# Changing a minibinder against an ASCH domain-containing protein

The target was an ASCH domain-containing protein from Alphaproteobacteria.

Target sequence: MLTIDMLRTAPALSIRQPWAELLISGRKDIEVRAWTDRYRGPLWIHTGTKIDDLASSRFGQGTLFTGGLIGIAELYDIRLLTRHLFHAWHSRHLDFSPFPFDKELYGWIFSKMVRLEQPCSAKGALGLYKPDLSNVPPNALEELLREWR

Starting minibinder: MYRIFTAENRAEAEAIAEEHGSTITEEQKAALIAEADEFPDYEAVEIDGNFYAVDDDGRFYVMLRVEE

A model of the two together, with the target as the first chain:
């Protein structure tokens, strides 16, 4: 069961737009990265200041929030992606890049996503980091918990 | 497998790299550069043969191969 204390201690992952929006909206549920981690559980979804314009055009994305937290997602698992899994899970990760021969890819698999009613500005970082929650009002956390159920 | 480690300063970053065998491959460099290029507030730097990303708060990041 997700609690206020868990939201206040959960790490964040920074994702470039529109990929963050595609994830939080549920259009994708696998994020592809060249690195992995042992963490599993609730994860703040942060979006940086850059926008992938080609992807935004491809997925018909309009105005996108940048530079902050947009919601929370349950990180269910992280899997090494074989060529087979990368192809089989295309509809989940939406990455149109060819499967690489020169590096390992990991699928970060999310089982649930809940959007903040109002996105909150926050500085991002590399890897899994403790986000600055100073701009997230307490009532926003309560709303996230109600929608999490 | 590759993981990203965060350090508050150079000395901590070097200690983490040393703990994990300290050899940074060209693949690890390329992977970290690709991650850092996602966010314009990071610089990729090389210090004494080791490759790091450094943010504007002075935190160091290194991508290292670890056992599963």
């Amino acid at each position: 069961m997700l609690t206020i204390d868990m939201l206040r201690t959960a790490p964040a992952l920074s994702i470039r737009q529109p990929w963050a929006e595609l994830l939080i909206s549920g259009r994708k549920d696998i994020e592809v990265r060249a690195w992995t981690d042992r963490y599993r559980g609730p994860l703040w979804i942060h979006t940086g200041t850059k926008i992938d314009d080609l992807a935004s055009s491809r997925f018909g994305q309009g105005t996108l929030f940048t530079g902050g937290l947009i919601g929370i997602a349950e990180l269910y698992d992280i899997r090494l992606l074989t060529r087979h899994l990368f192809h089989a899970w295309h509809s989940r990760h939406l990455d149109f890049s060819p499967f690489p021969f020169d590096k390992e890819l990991y699928g970060w698999i999310f089982s649930k996503m809940v959007r903040l009613e109002q996105p909150c500005s926050a500085k991002g970082a590399l890897g899994l980091y403790k986000p600055d929650l100073s701009n997230v009002p307490p009532n926003a956390l309560e709303e996230l918990l109600r929608e999490w159920r | 497998m590759y993981r990203i480690f965060t350090a508050e300063n150079r000395a901590e970053a070097e200690a983490i790299a040393e703990e994990h065998g300290s050899t940074i491959t060209e693949e690890q460099k390329a992977a970290l550069i690709a991650e850092a290029d996602e966010f314009p507030d990071y610089e990729a730097v090389e210090i004494d043969g080791n490759f790091y990303a450094v943010d504007d708060d002075g935190r160091f990041y290194v991508m290292l191969r670890v056992e599963e």

Every structure and every effect on binding described here came from computation, and none was measured in an experiment.

## Round 1: E38D

The first change, E38D, was predicted to improve binding. Binder E38, on helix 2, had packed against target R16 and formed a salt bridge with it, and D38 did both as well. Aspartate carries the same charge on a side chain one carbon shorter, so it may have held the arginine with less flexibility to give up, though the contacts alone did not distinguish the two. This design became the parent.

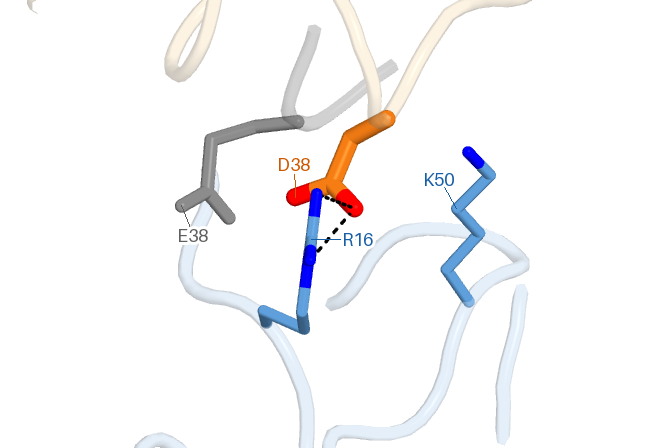
E38D near target R16 and K50, with the old side chain in gray, the new one in orange and target residues in blue. These views use one predicted model apiece and draw its polar contacts as dashes; only those that persist from model to model count as bonds in the text.

## Round 2: I4S

With I4S, predicted affinity was much lower. Binder I4, on strand 1, had rested against target W35 and G127, whereas the serine variant could not be placed on the target with confidence. A small polar side chain probably left too little nonpolar surface to cover the tryptophan. The parent kept I4.

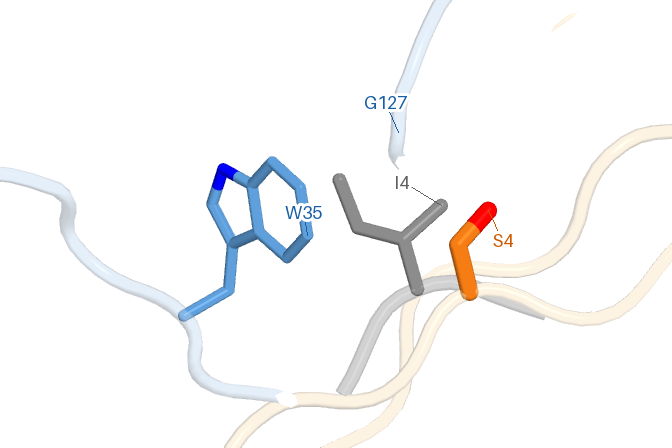
I4S beside target W35 and G127, with the variant superimposed on the parent's pose.

## Round 3: E27A+D38Y+F39Y

E27A+D38Y+F39Y weakened the modelled interaction. On helix 2, binder E27 had hydrogen-bonded to the backbone of target D102 and K103, and alanine retained only a contact with D102. Y38 still lay against target R16 but had no charge for a salt bridge. In the following loop, Y39 kept the phenylalanine's packing on target S14, G124, A125 and L126 and added a hydrogen bond to S14. Losing two carboxylates plausibly outweighed that gain, although the individual effects could not be separated. None of the three was kept.

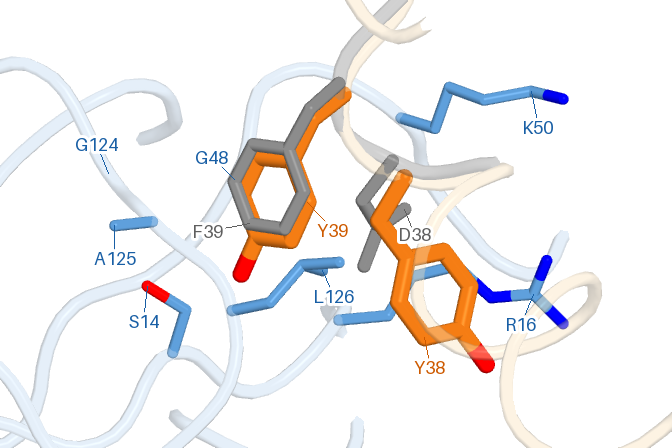
F39Y and D38Y among target S14, R16, G48, K50 and G124 to L126.

## Round 4: Q28E

Q28E was expected to hurt binding. Binder Q28, on helix 2, had packed against target K103. A glutamate might seem a natural partner for that lysine, but E28 made no lasting contact with the target. Strand 1 also loosened: binder M1 lost its packing on target Y106, and binder Y2 lost its contact with target E104 and its backbone hydrogen bond to Y106. Perhaps the neighboring acids, target D102 and E104, made the extra charge unwelcome. Q28 stayed.

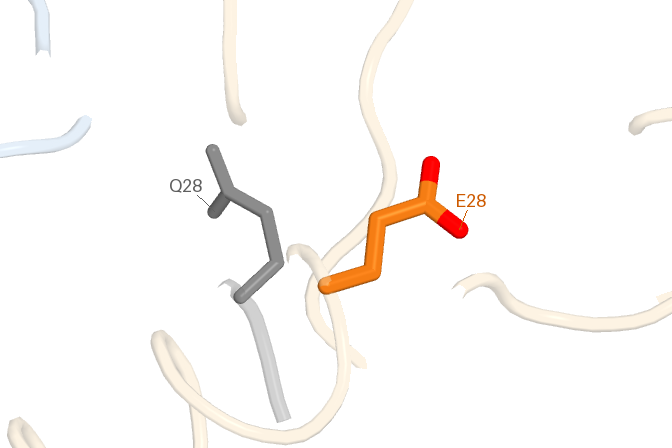
Q28E, with the parent binder superimposed on the new pose and no target residue near enough to draw.

## Round 5: M1I+A53S

The M1I+A53S variant was predicted to bind far worse, and it had no reliable pose. In the parent, M1 at the start of strand 1 lay against target T36 and Y106, while A53 on strand 3 just grazed target L126. A branched isoleucine may have fitted poorly where the flexible methionine had been, or serine may have disturbed a nonpolar spot. Both changes were dropped.

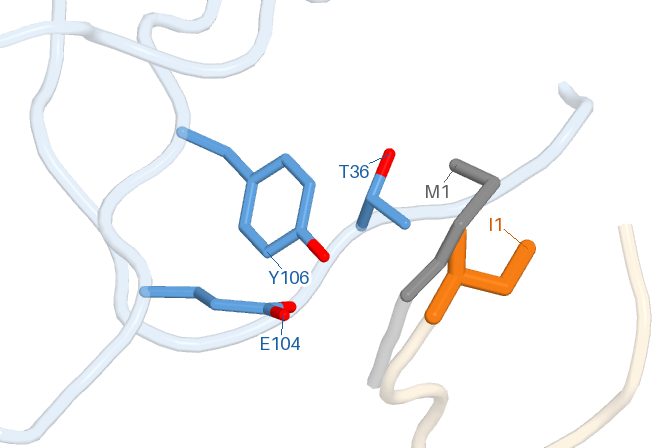
M1I with target T36, E104 and Y106.

## Round 6: A31E+L32F+E35Q

Three changes on helix 2, A31E+L32F+E35Q, lowered predicted affinity. Two of them added contacts: binder E31 packed on target A34 and paired with target K103, and binder F32 settled against target L126, which leucine had only brushed. However, binder E35 had formed a salt bridge with target R33 and had both hydrogen-bonded to and packed on target W35. Q35 merely skimmed R33 and L126.

Elsewhere, binder Y2 and Y61 gained packing, but hydrogen bonds from binder Y2 to target Y106 and from binder Y42 to the L126 backbone disappeared. Neutralizing E35 was a likely cost, though it was not tested alone. The parent was unchanged.

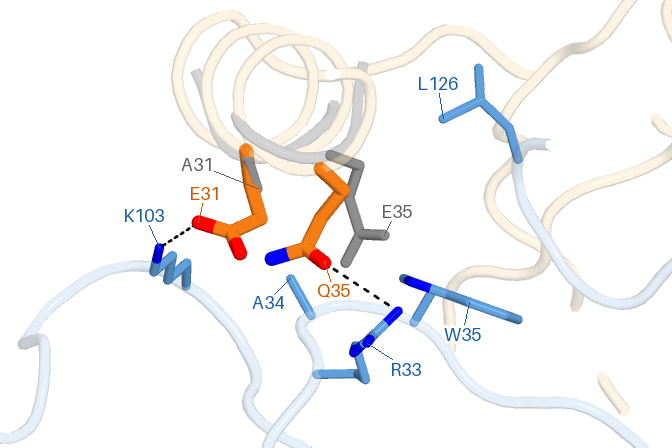
E35Q and A31E alongside target R33, A34, W35, K103 and L126.

## Round 7: L32Y+A34F+E35Q

L32Y+A34F+E35Q was predicted to impair binding severely. No convincing arrangement of the complex emerged, so only the parent's contacts offered clues. Binder L32 and A34 had been at the fringe of the interface, near target L126 and R16 respectively. Two aromatic rings there may have crowded helix 2, while E35Q again removed the charge that paired with target R33. The variant was set aside.

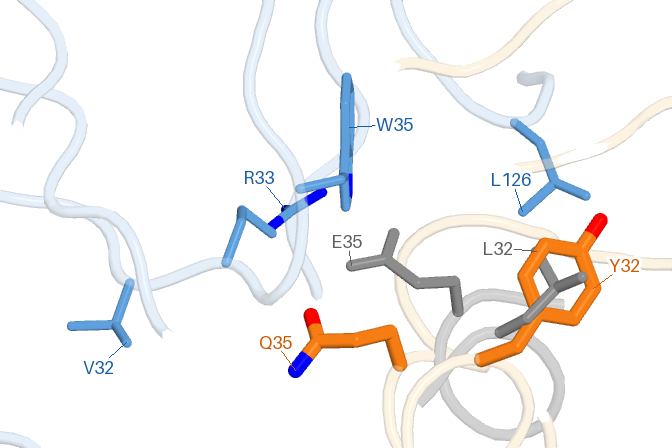
E35Q and L32Y near target V32, R33, W35 and L126, with the variant overlaid on the parent's pose.

## Round 8: E27M+L32I+A34I

The modelled interaction became much weaker with E27M+L32I+A34I, and the binder's position was again uncertain. Methionine could not replace the hydrogen bonds from binder E27 to the backbone of target D102 and K103. Isoleucine is also less favorable in a helix than leucine or alanine, so two of them may have strained helix 2. Either could have contributed, and nothing was carried forward.

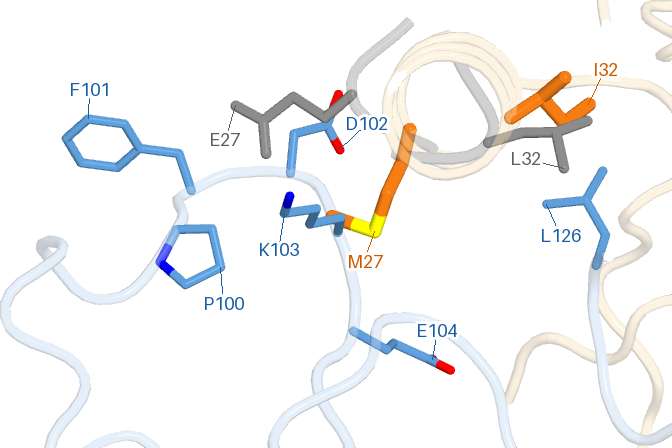
E27M and L32I with target P100 to E104 and L126, the variant being placed on the parent's pose.

## Round 9: I4F

For I4F, predicted affinity was far lower. Binder F4 kept the contacts with target W35 and G127 and reached L126 as well, and binder Y2, Y42 and Y61 each picked up an interaction. But Y2 lost its packing on target E104 and its backbone hydrogen bond to target Y106, and binder E27 no longer packed on target D102. The larger ring seemed to shift the binder away from that loop. Together with I4S, this suggested that position 4 needed a nonpolar side chain of moderate size. Isoleucine remained.

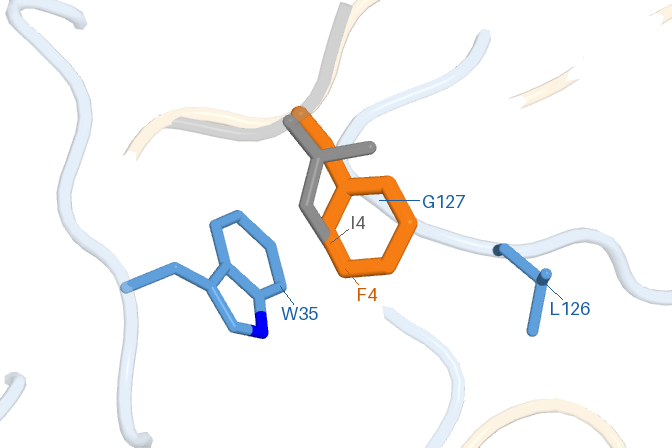
I4F against target W35, L126 and G127.

## Round 10: Y2T+I4L+E67N

Y2T+I4L+E67N was predicted to bind far better. On strand 1, binder T2 preserved the backbone-to-backbone hydrogen bond with target T36 and the bond from its own backbone to target Y106. Where tyrosine had simply packed on target E104, threonine hydrogen-bonded to it through both backbone and side chain. Binder L4 still covered target W35, though it no longer touched G127, and binder M1 lost its contact with Y106. Loop position 67 stayed clear of the target as either residue.

A compact hydroxyl-bearing side chain suited to E104 was the most visible explanation, but the gain belonged to the three changes together. All three entered the new parent.

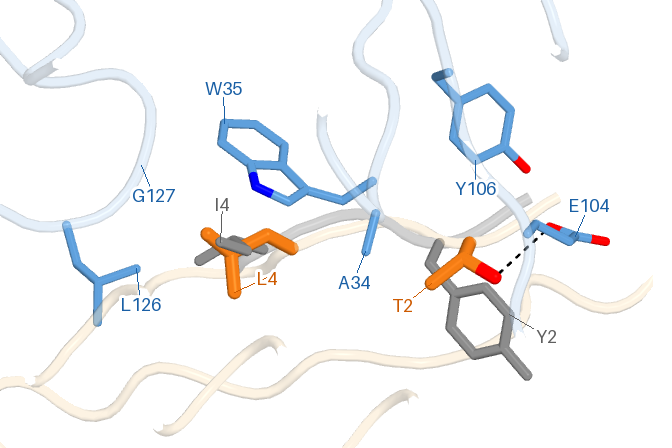
Y2T and I4L with target A34, W35, E104, Y106, L126 and G127.

## Round 11: L4K+Y61F

L4K+Y61F was expected to hurt binding badly, and it yielded no trustworthy model of the complex. Binder L4 had packed on target W35, and binder Y61, on strand 4, on target L126. Phenylalanine retained the ring at 61, whereas lysine brought a charge into a nonpolar contact. That made L4K the likelier cause, although the missing hydroxyl could also have mattered. The parent stood.

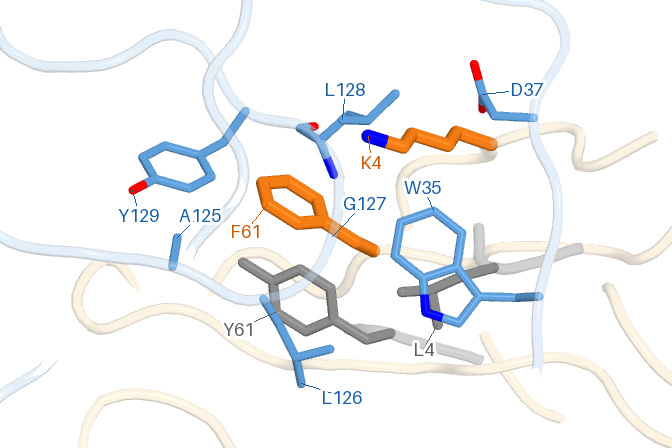
L4K and Y61F near target W35, D37 and A125 to Y129, with the variant aligned to the parent's pose.

## Round 12: D37E

D37E left predicted affinity about the same. Binder D37, on helix 2, had formed salt bridges with target R16 and K50, and its backbone had hydrogen-bonded to K50. E37 kept only the backbone bond. The two salt bridges apparently added little, perhaps because they were exposed to solvent and binder D38 was already there to pair with R16. D37 was retained.

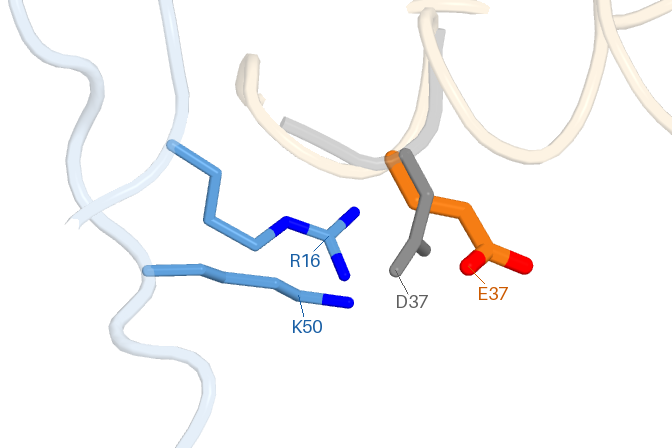
D37E next to target R16 and K50.

## Round 13: E19K+I33A

With E19K+I33A, the modelled interaction got stronger. Neither binder position, 19 on helix 1 or 33 on helix 2, made a sustained contact with the target before or after. The one addition was that binder E35 now packed on target L126. Helix 2 may have settled a little differently, but the contacts did not really explain the gain. The pair was adopted into the parent.

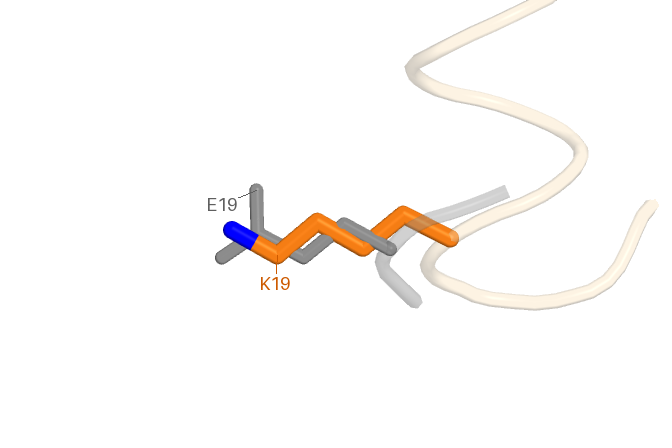
E19K, with no target residue close enough to show.

## Round 14: E14Q

E14Q was predicted to impair binding. Binder position 14, on helix 1, was away from the target as either glutamate or glutamine. Even so, binder E27 lost its packing on target P100, and binder E35 its contact with target L126. The effect was presumably indirect, and its route was unclear. E14 stayed.

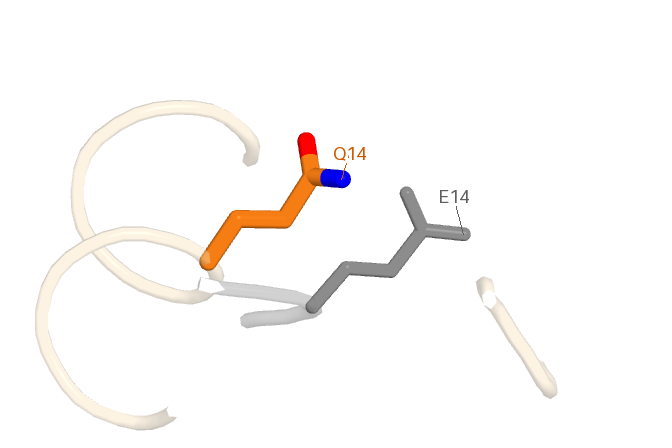
E14Q, with no target residue within drawing range.

## Round 15: T23L+K29R+A30E

Predicted affinity fell with T23L+K29R+A30E. Binder T23 lay in the loop before helix 2, and K29 and A30 in the helix itself, and none of these positions engaged the target in either design. Their neighbors were affected, however: binder E27 stopped packing on target P100 and F101, and binder Q28 came off target K103. The changes may have altered how the start of the helix was presented. They were discarded.

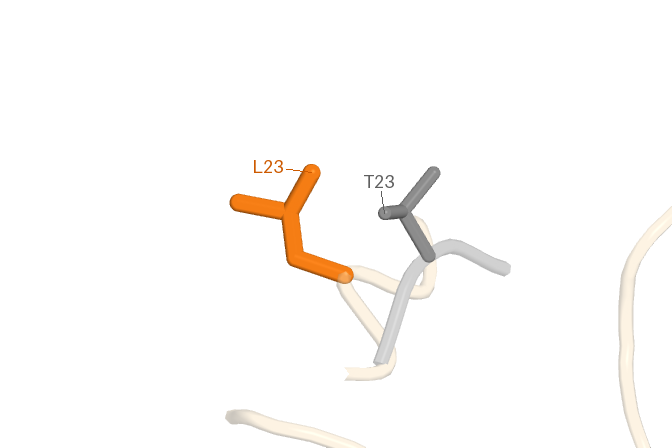
T23L in the triple variant, with no target residue nearby to draw.

## Round 16: T23L+A30E

T23L+A30E was also predicted to bind worse than the parent. Again neither residue held a contact with the target, and again binder E27 lost its packing on target P100 and F101. This time binder E35 also lost target L126. K29R was therefore not required for the decline, but the shares of T23L and A30E remained unresolved. Neither was kept.

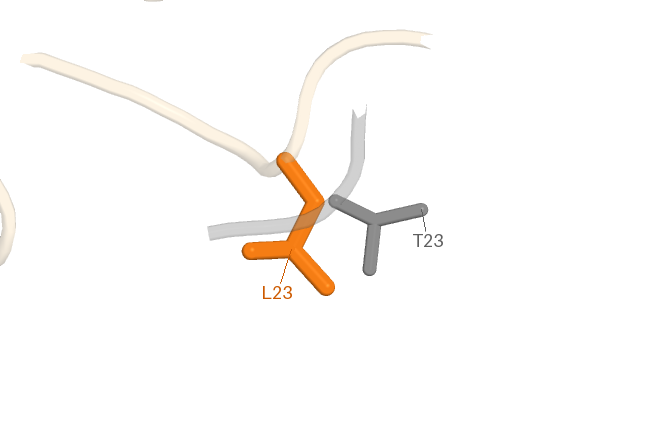
T23L in the double variant, where no target residue is close enough to appear.

## Round 17: A30E+A31L

A30E+A31L made the modelled interaction much weaker. Binder E30 stayed off the target, while binder L31 pressed against target A34 and K103, which alanine had scarcely reached. Other contacts appeared: binder L4 with target G127, binder A36 with target L126, and a salt bridge from binder D57 to target K123.

Against these, binder T2 lost both hydrogen bonds to target E104, and binder T25 lost its bond to the backbone of target D102. Leucine may have wedged the binder away from that loop, though A30E could have contributed. The parent kept both alanines.

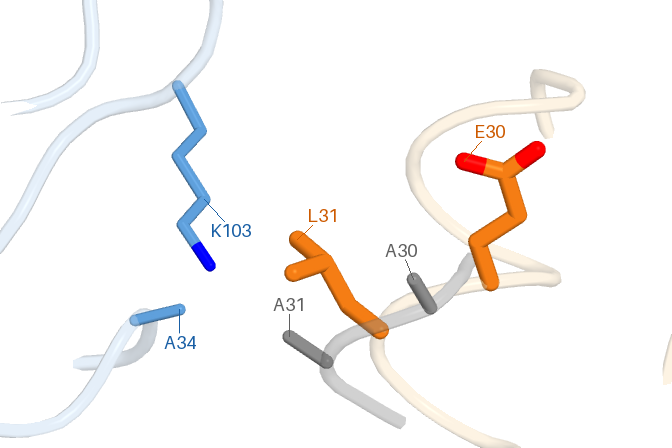
A31L and A30E with target A34 and K103.

## Round 18: I24T+T25A

I24T+T25A was expected to hurt binding. Both changes were in the loop leading into helix 2, where binder position 24 made no persistent target contact. Binder T25 had packed on target D102 and hydrogen-bonded to its backbone, and alanine did neither. Binder E27 then lost its packing on target P100 and F101 and its hydrogen bond to the F101 backbone, ending up near the like charge of D102. Binder L4 regained target G127. The T25 hydroxyl probably helped to seat this region, although I24T was not tested separately. The changes were not retained.

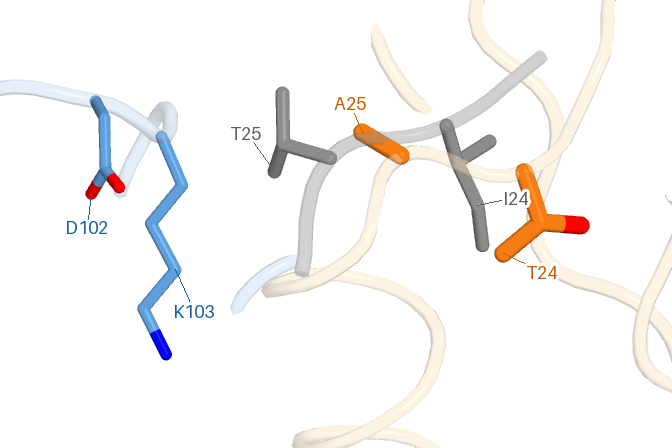
T25A and I24T beside target D102 and K103.

## The resulting design

The best design was the parent from round 13, carrying Y2T+I4L+E19K+I33A+E38D+E67N. Its interface was modelled with confidence, and it was predicted to bind far better than the starting minibinder.

Final sequence: MTRLFTAENRAEAEAIAEKHGSTITEEQKAALAAEADDFPDYEAVEIDGNFYAVDDDGRFYVMLRVNE

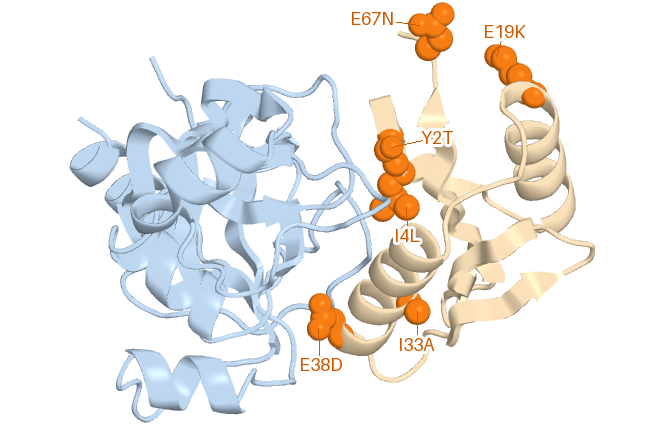
The whole final complex, with the target in pale blue, the binder in pale orange and side chains that differ from the start as orange spheres.

## What the predictions favored

The predictions favored a binder whose first strand paired with the backbone of target T36. The best arrangement had M1 against T36, a small hydrogen-bonding T2 facing target E104, and a medium aliphatic side chain, leucine, at position 4 on target W35. Serine and phenylalanine at 4 were each strongly disfavored, as was the variant containing lysine.

Target P100 to E104 was best met by polar side chains: binder T25 and E27 for backbone hydrogen bonds, a neutral Q28 against K103, and R65 paired with E104. Binder carboxylates suited the target's basic residues, with E35 at R33, D38 rather than glutamate at R16, and D56 at K123, while position 37 tolerated either acid. The binder's aromatic F39, Y42 and Y61 covered target L126.

The models argued against variants that removed the carboxylates at 27, 35 or 38, or added bulk at 31, 32 or 34, although those changes were only tested in combinations. Extra contacts elsewhere did not compensate when the hold on target P100 to Y106 loosened, and even changes away from the interface could disturb that hold.